The target is the phosphocarrier protein HPr from Pseudomonadota.

Target sequence: MIKKKLTITNQLGLHARASMKLHDLANRFESRVNIQTSTTCIDAKDILEIMSLAASKGSDITLTCDGPDEKSAINDISRLIENKFDEE

Starting binder sequence: SYYYYGMNEEQQREIKRIVKRYEDKGFSEDDLEELAAVVQVAFKMKERGASEEDVKEFLAKNFGASEDEDYDEDESEMAKEAKKIVKEIMQ

The predicted pose of the binder on its target:
């Protein structure tokens, strides 16, 4: 299990397009992928849970990857988030 | 680029058709990608038995719904069109 703290920095946050990119990438891995805020923990393989998180720009999140490919998952998913979901 | 994870061939075809329709109307690439994501969410909610109203409320809530009962902020043109597309898909 690997955890990494990240900040949402893209202008629109986890709006539909960003959420779908996160969802699609998370589903490429066998590992469990969770995103946690101060109030909520969601499964990043479920698009409805991601969108219900409603994380805006400036939100701090904790990414957790747990499974056989957890190193690849944490690296790729954190890069997507750090690259502002390739929107900017 | 548009991601189609979990979409069958007919759903993918429908997404492309809808996206092309709004591309022809002059919507930006960012708007088209957002619309494609909205369409995919609607398909997944429909598969789970959600009603049209459930989908609209979910999308409105997750795109900055106010705590005020009367919210007067203008919607973007894309948001207005997304509501129409949700209605089309959910029928």
């Amino acid at each position: 299990m690997i955890k990494k703290k990240l900040t949402i920095t893209n202008q629109l946050g986890l709006h539909a397009r960003a959420s779908m990119k996160l969802h699609d990438l998370a589903n490429r891995f066998e590992s469990r992928v969770n995103i946690q805020t101060s109030t909520t923990c969601i499964d990043a393989k479920d698009i409805l849970e991601i969108m219900s998180l409603a994380a805006s720009k400036g939100s701090d999140i904790t990414l957790t990857c747990d499974g056989p490919d957890e190193k690849s998952a944490i690296n790729d998913i954190s890069r997507l988030i750090e690259n502002k979901f390739d929107e900017e | 680029s548009y991601y189609y994870y979990g979409m069958n061939e007919e759903q993918q075809r429908e997404i492309k058709r809808i996206v092309k329709r709004y591309e022809d109307k002059g919507f930006s690439e960012d708007d088209l990608e957002e619309l494609a994501a909205v369409v995919q969410v609607a398909f997944k909610m429909k598969e789970r038995g959600a009603s049209e109203e459930d989908v609209k409320e979910f999308l409105a809530k997750n795109f900055g719904a106010s705590e005020d009962e009367d919210y007067d902020e203008d919607e973007s043109e894309m948001a207005k069109e997304a509501k129409k597309i949700v209605k089309e898909i959910m029928q």

Every structure and binding effect here is a computed prediction, not a measurement.

In the starting binder, the first reference, Glu33 on helix 2 forms a salt bridge with HPr's Arg17, and loop residue Asn62 touches HPr's Met51. What do the mutations E33D and N62M do?

Prediction: The candidate scores about level with the reference, which stays. The pose shifts, Asp33 touches Arg17 without the bridge, and Met62 finds no steady partner.

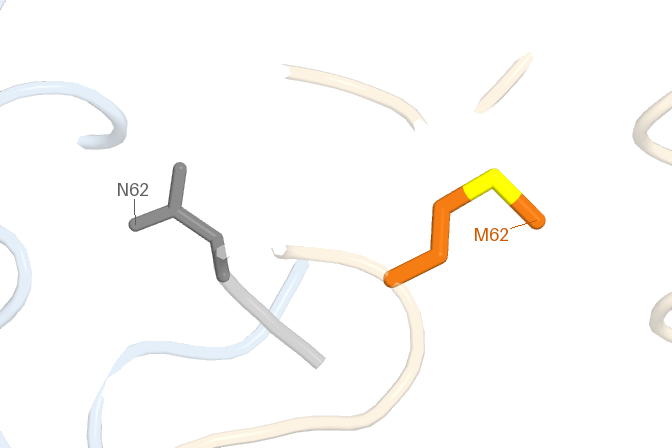
N62M, with the old binder overlaid on the new pose; old side chains are gray, new ones orange and target residues blue, though none is near enough here. The close-ups each come from a single predicted structure, whose polar contacts are dashed; some don't hold up in repeat predictions, and the text doesn't count them.

What if N62M, again replacing the asparagine against HPr's Met51, comes with E75F at a helix 4 position lacking steady target contact?

Prediction: This pair scores above the reference and replaces it. Met62 now lies against HPr's His15 and Met51, perhaps burying more surface. Phe75 makes no lasting contact, so its role is unclear.

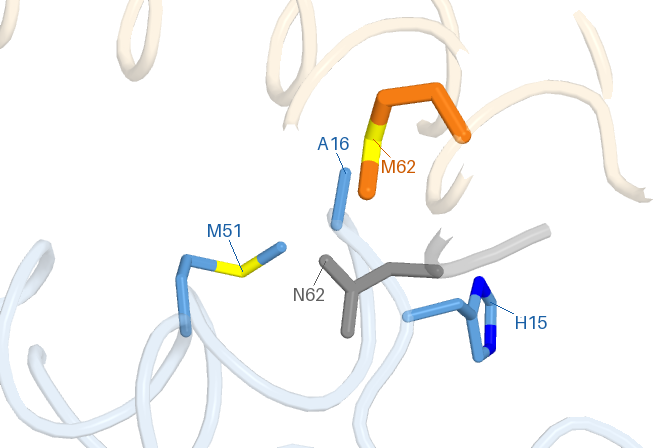
N62M near HPr's His15, Ala16 and Met51, with the old binder overlaid.

On binder helix 2, Glu33 pairs with HPr's Arg17, while Arg48 pairs with HPr's Asp46 and touches its Leu48. How do E33P and R48I fare?

Prediction: They score far below the reference, and the binder cannot be placed reliably. Losing both charges could be responsible, as could proline distorting the helix.

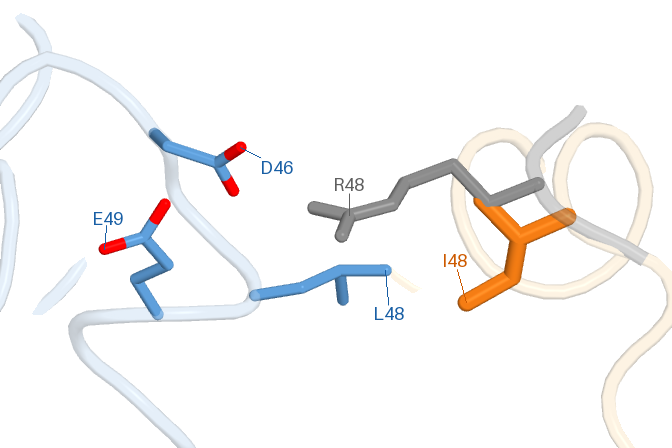
R48I overlaid on the earlier pose, near HPr's Asp46, Leu48 and Glu49.

Binder Ala37, on helix 2, sits against HPr's Ala16 and Arg17. What follows from A37M plus R48V, which removes the partner of HPr's Asp46?

Prediction: The candidate falls far below the reference. No dependable pose emerges; methionine may crowd a tight spot, but its effect cannot be separated from valine's.

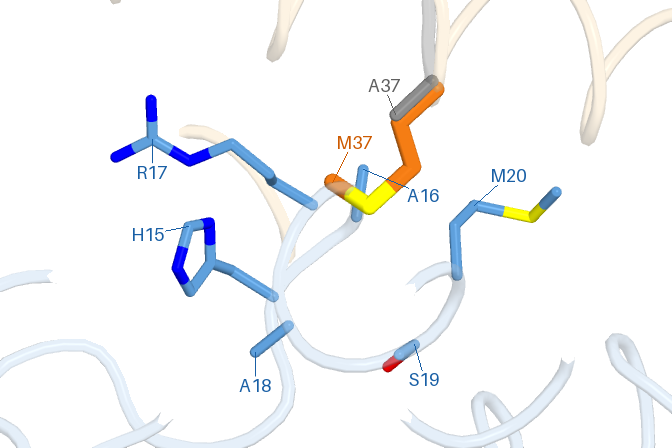
A37M overlaid on the earlier pose, near HPr's His15 through Met20.

Binder loop residue Tyr5 touches HPr's His23 and Asn27, Val41 on helix 2 its Met20 and Ile47, and Met62 its His15 and Met51. What about Y5F, V41I and M62P?

Prediction: Scoring far above the reference, all three are carried forward. In a shifted pose, Ile41 meets HPr's Ala16, Ile47 and Met51, Phe5 adds HPr's Asp24, and Pro62 has no steady partner. Binder Glu33 gains a salt bridge to HPr's Lys21. Isoleucine may fill the hydrophobic patch better, though no mutation is tested alone.

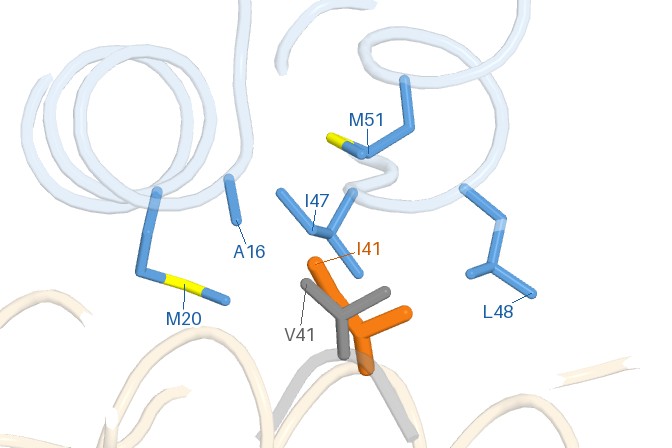
V41I among HPr's Ala16, Met20, Ile47, Leu48 and Met51.

Binder Glu33 now bridges HPr's Arg17 and Lys21, Lys44 on helix 2 touches HPr's Leu48, and Phe75 lacks a steady partner. Where do E33D, K44M and F75L land?

Prediction: They land far below the reference. Asp33 loses both bridges, Met44 moves to HPr's Ile47, and Leu75 remains unengaged. Aspartate may be too short to pair well, although E33D was tolerated alongside N62M.

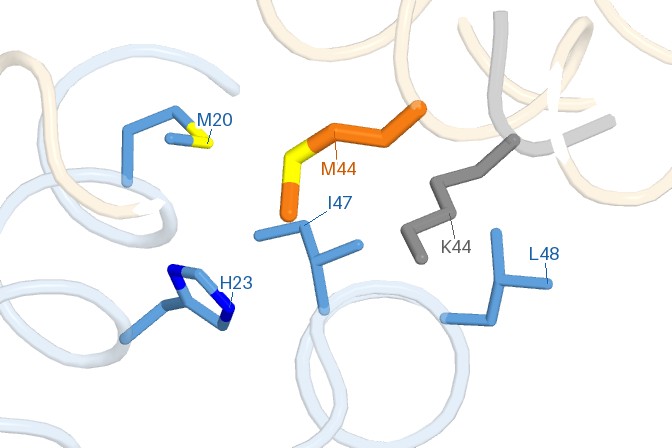
K44M near HPr's Met20, His23, Ile47 and Leu48.

Binder Val38 on helix 2 grazes HPr's Ala16, and loop residue Ser66 holds no target contact. What comes of V38I and S66W?

Prediction: The candidate scores far above the reference and takes its place. Neither residue gains a contact, so their own contacts do not explain this. The effect may be indirect: binder Lys61 and Pro62 now reach HPr's Ala54, and binder Tyr3 reaches HPr's Asp24.

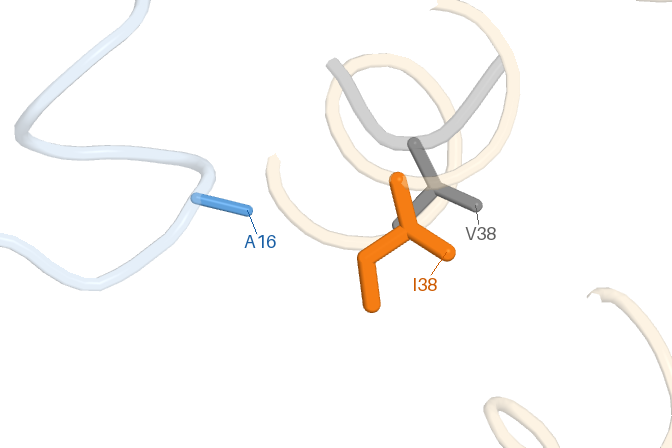
V38I beside HPr's Ala16.

In the binder's loop, Pro62 now rests on HPr's Leu14, His15 and Ala54, and Phe63 on its Leu12 and His15. How do P62V and F63A compare?

Prediction: The pair scores far below the reference. Val62 touches only HPr's Met51 and Ala63 holds no contact, suggesting that the fit against the target's loops matters.

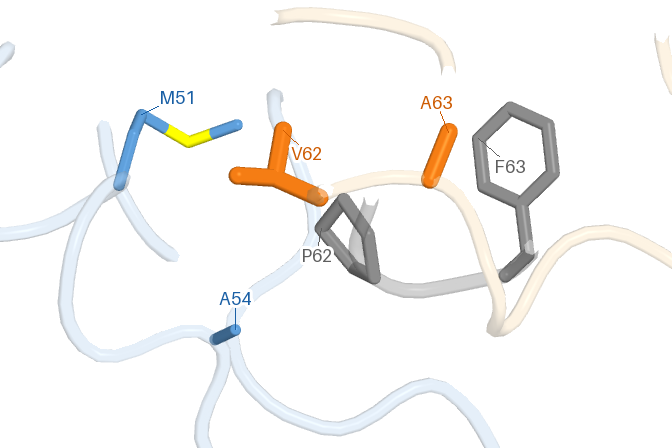
P62V and F63A near HPr's Met51 and Ala54, with the old binder overlaid.

Binder Asp30 on helix 2 forms a salt bridge with HPr's Arg17, and Phe63 covers HPr's Leu12 and His15. What do D30I and F63W do?

Prediction: They score below the reference. Trp63 keeps both partners, while Ile30 touches HPr's Arg17 and Glu87 without a bridge. The missing charge is a plausible cost.

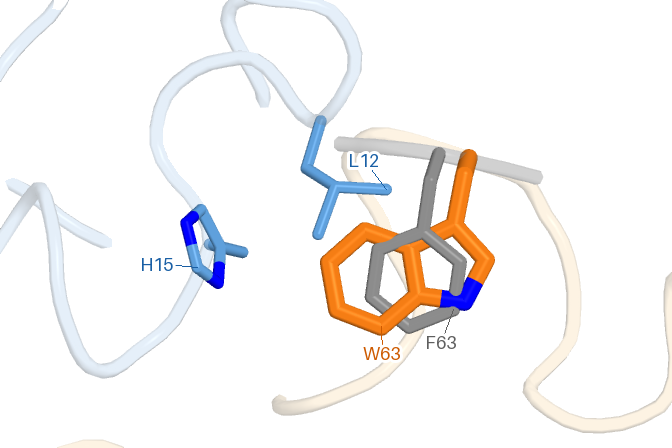
F63W against HPr's Leu12 and His15.

Binder Phe58 on helix 3 lies against HPr's Met51 and Ser52, and Glu33 pairs with HPr's Arg17. What happens with E33H and F58P?

Prediction: The result is far below the reference. The pose shifts, His33 lacks the bridge, and Pro58 keeps only Met51. Proline may also disturb helix 3, since binder Lys61 and Pro62 both leave HPr's Ala54.

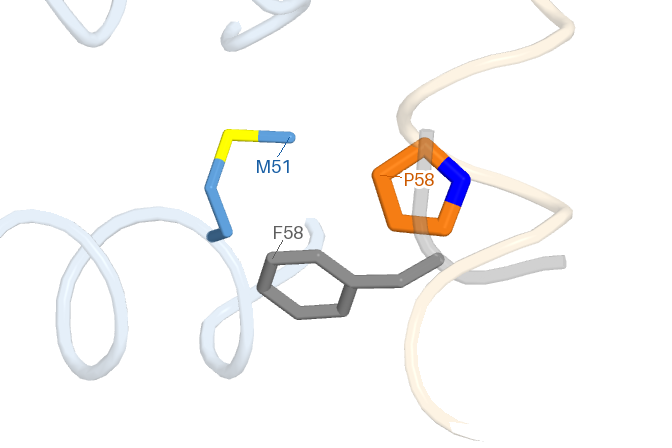
F58P near HPr's Met51, with the old binder overlaid.

Binder Lys16 on helix 1 and Phe43 on helix 2 have no steady target partners, whereas Glu33 bridges HPr's Arg17. How do K16L, E33Q and F43L fare?

Prediction: Together they score far below the reference. Neither leucine engages HPr, and Gln33 touches Arg17 without a bridge. Glutamine keeps glutamate's length, which points to charge, though the leucines could affect the fold.

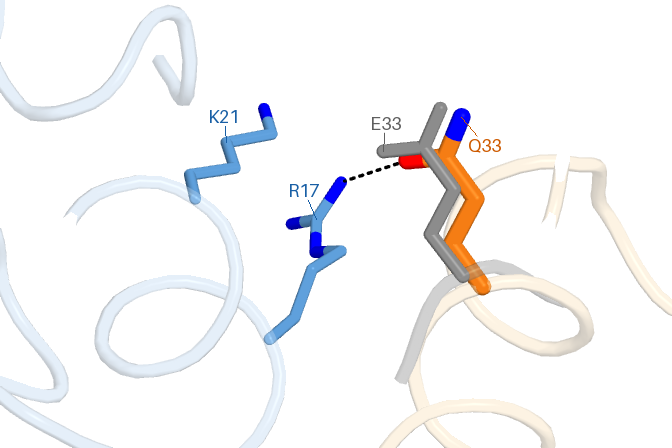
E33Q near HPr's Arg17 and Lys21.

Binder Glu34 on helix 2 hydrogen-bonds to HPr's His15 and the backbone of its Arg17, while Phe63 meets its Leu12 and His15. What about E34A and F63Y?

Prediction: This candidate drops far below the reference. Ala34 merely brushes Arg17, and Tyr63 holds no contact. The lost hydrogen bonds probably matter, and tyrosine's hydroxyl may be awkward to bury.

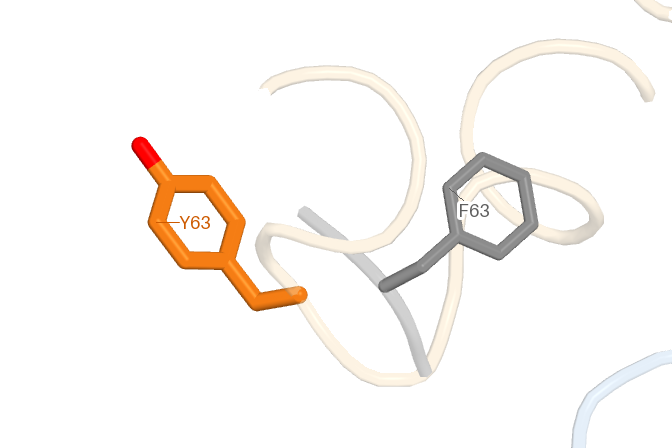
F63Y with the old binder overlaid and no target residue close enough to draw.

Binder loop residue Gly6 lacks a steady partner, Lys44 lies along HPr's Ile47 and Leu48, and Pro62 meets its Leu14, His15 and Ala54. Where do G6N, K44L and P62V land?

Prediction: They end up far below the reference. The pose shifts, Leu44 touches HPr's Met20 and Ile47, and neither Asn6 nor Val62 engages. Releasing the target's loops may account for part of the drop.

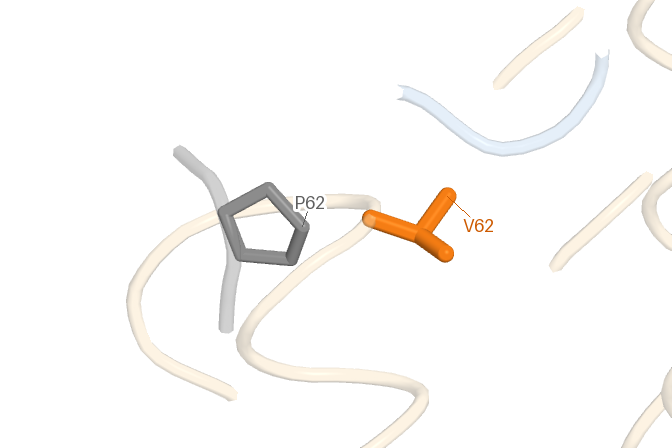
P62V with the old binder overlaid and no target residue within drawing range.

Binder Phe5 touches HPr's His23, and Phe75 now reaches HPr's Leu12. What follows from F5I and F75L?

Prediction: The pair scores far below the reference. Ile5 keeps His23 and adds HPr's Asn27, but Leu75 loses Leu12. The rings may supply reach and flat surface that smaller side chains lack.

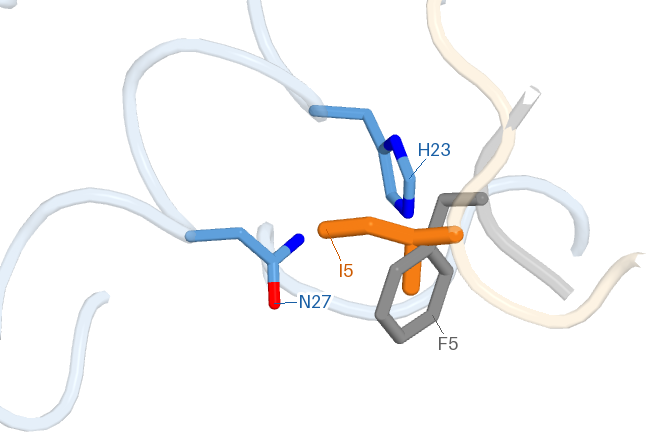
F5I beside HPr's His23 and Asn27.

Binder Gln40 on helix 2 rests on HPr's Met20, and Phe63 on its Leu12 and His15. How do Q40K and F63N compare?

Prediction: They come in far below the reference. Lys40 retains Met20, but Asn63 disengages and binder Phe75 also loses Leu12. A small polar residue at 63 probably weakens this hydrophobic cluster.

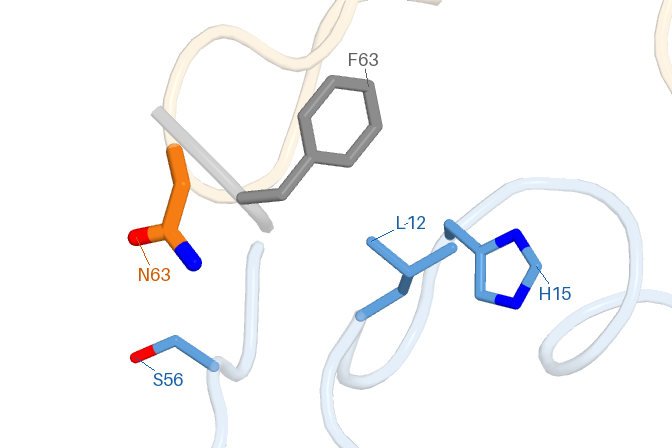
F63N near HPr's Leu12, His15 and Ser56.

Binder Glu33 bridges HPr's Arg17, Pro62 fits against HPr's loops, and binder loop residue Asp70 has no steady partner. What do E33Q, P62V and D70N do?

Prediction: The candidate scores far below the reference. In a shifted pose, Gln33 lacks the bridge, Val62 moves to HPr's Met51, and Asn70 touches HPr's Leu12. The new contacts apparently cannot offset those lost.

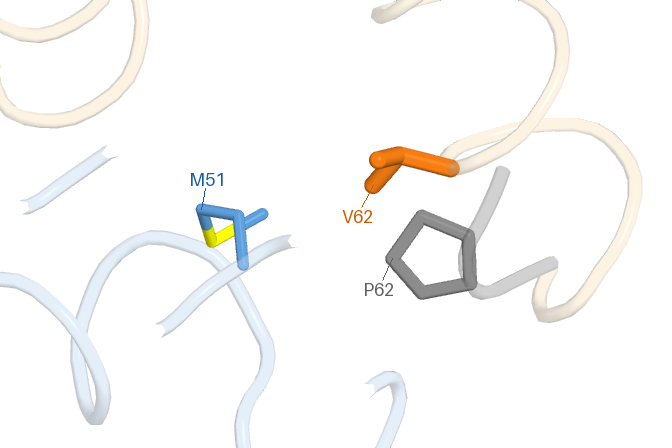
P62V near HPr's Met51, with the old binder overlaid.

With binder Gln40 on HPr's Met20 and Pro62 on its Leu14, His15 and Ala54, what comes of Q40S and P62A?

Prediction: These mutations score far below the reference. Ser40 only grazes Met20, Ala62 only grazes HPr's Met51, and binder Phe63 loses HPr's Leu12. Serine may be too short, and proline's rigidity may help position the loop.

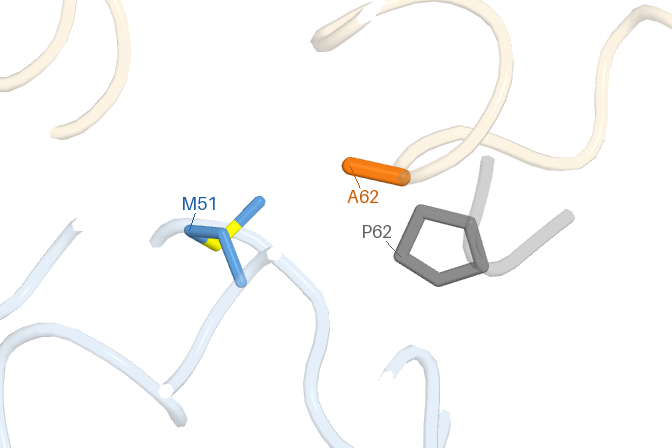
P62A near HPr's Met51, with the old binder overlaid.

Binder loop residue Tyr3 touches HPr's Met20 and Asp24, Glu52 on binder helix 3 has no steady partner, and Pro62 meets HPr's loops. What about Y3E, E52L and P62V?

Prediction: The trio falls far below the reference, without a trustworthy pose. Glu3 might repel Asp24, compounding the loss of proline, but no contacts are available to support this.

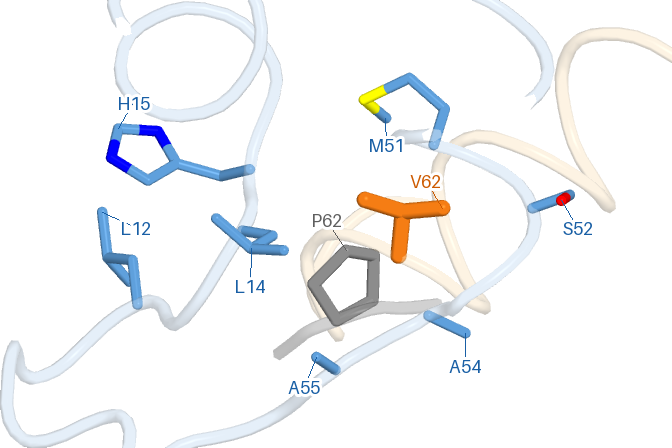
P62V overlaid on the earlier pose, near HPr residues including Leu14, His15, Met51 and Ala54.

Binder Phe5 touches HPr's His23, Asp30 bridges its Arg17, and Phe63 covers its Leu12 and His15. How do F5Q, D30G and F63L fare?

Prediction: They score far below the reference. Gln5 touches HPr's His23 and Asn27, but Gly30 scarcely reaches Arg17 and Leu63 just brushes His15. Lost charge pairing and aromatic packing probably both contribute.

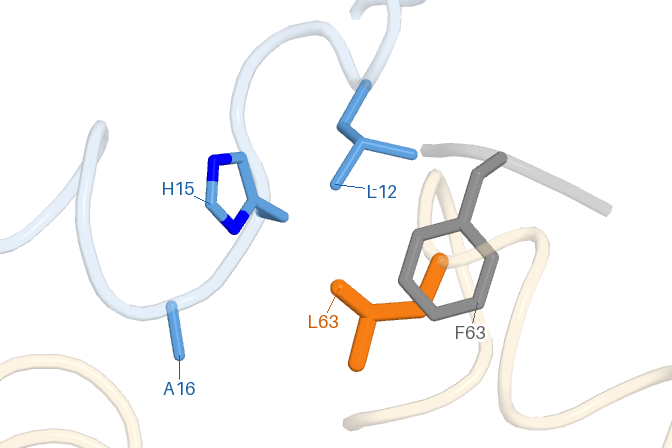
F63L near HPr's Leu12, His15 and Ala16.

The best design is the candidate that adds V38I and S66W. It scores far above the start, has a confidently predicted interface, and carries Y5F, V38I, V41I, N62P, S66W and E75F overall.

Final binder sequence: SYYYFGMNEEQQREIKRIVKRYEDKGFSEDDLEELAAIVQIAFKMKERGASEEDVKEFLAKPFGAWEDEDYDEDFSEMAKEAKKIVKEIMQ

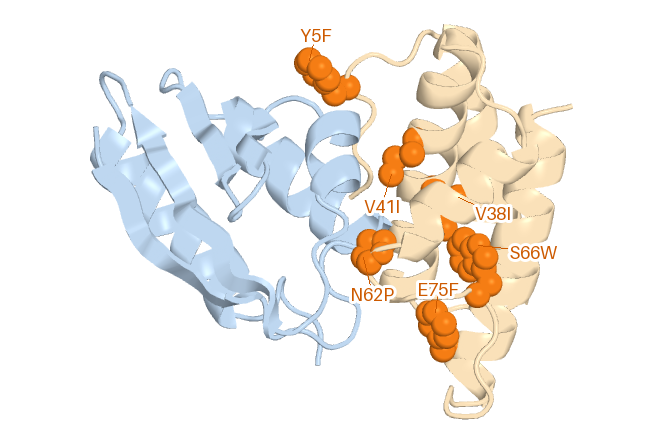
The final complex, with HPr pale blue, the binder pale orange and side chains that differ from the start as orange spheres.

The predictions favor an acidic stretch on binder helix 2: Asp30 and Glu33 to pair with HPr's Arg17, and Glu34 to hydrogen-bond with HPr's His15 and the Arg17 backbone. Beside it, they favor a small Ala37, hydrophobic Ile41, Met45 and Phe58, and long Gln40, Lys44 and Arg48 side chains, together covering HPr's Ala16, Met20, Ile47, Leu48 and Met51.

At the edges, the binder's rigid Pro62 and aromatic Phe63 and Phe75 suit HPr's loops around Leu12, His15 and Ala54, while binder Tyr3 and Phe5 lay rings against HPr's Met20, His23 and Asp24. Binder Ile38 and Trp66 are favored as a pair despite little direct contact.

Because mutations always come in groups, these preferences are inferences. The predictions argue against neutralizing the three acids, putting proline into the interface helices, replacing Pro62 in the final loop, and shrinking the interface aromatics or making them more polar.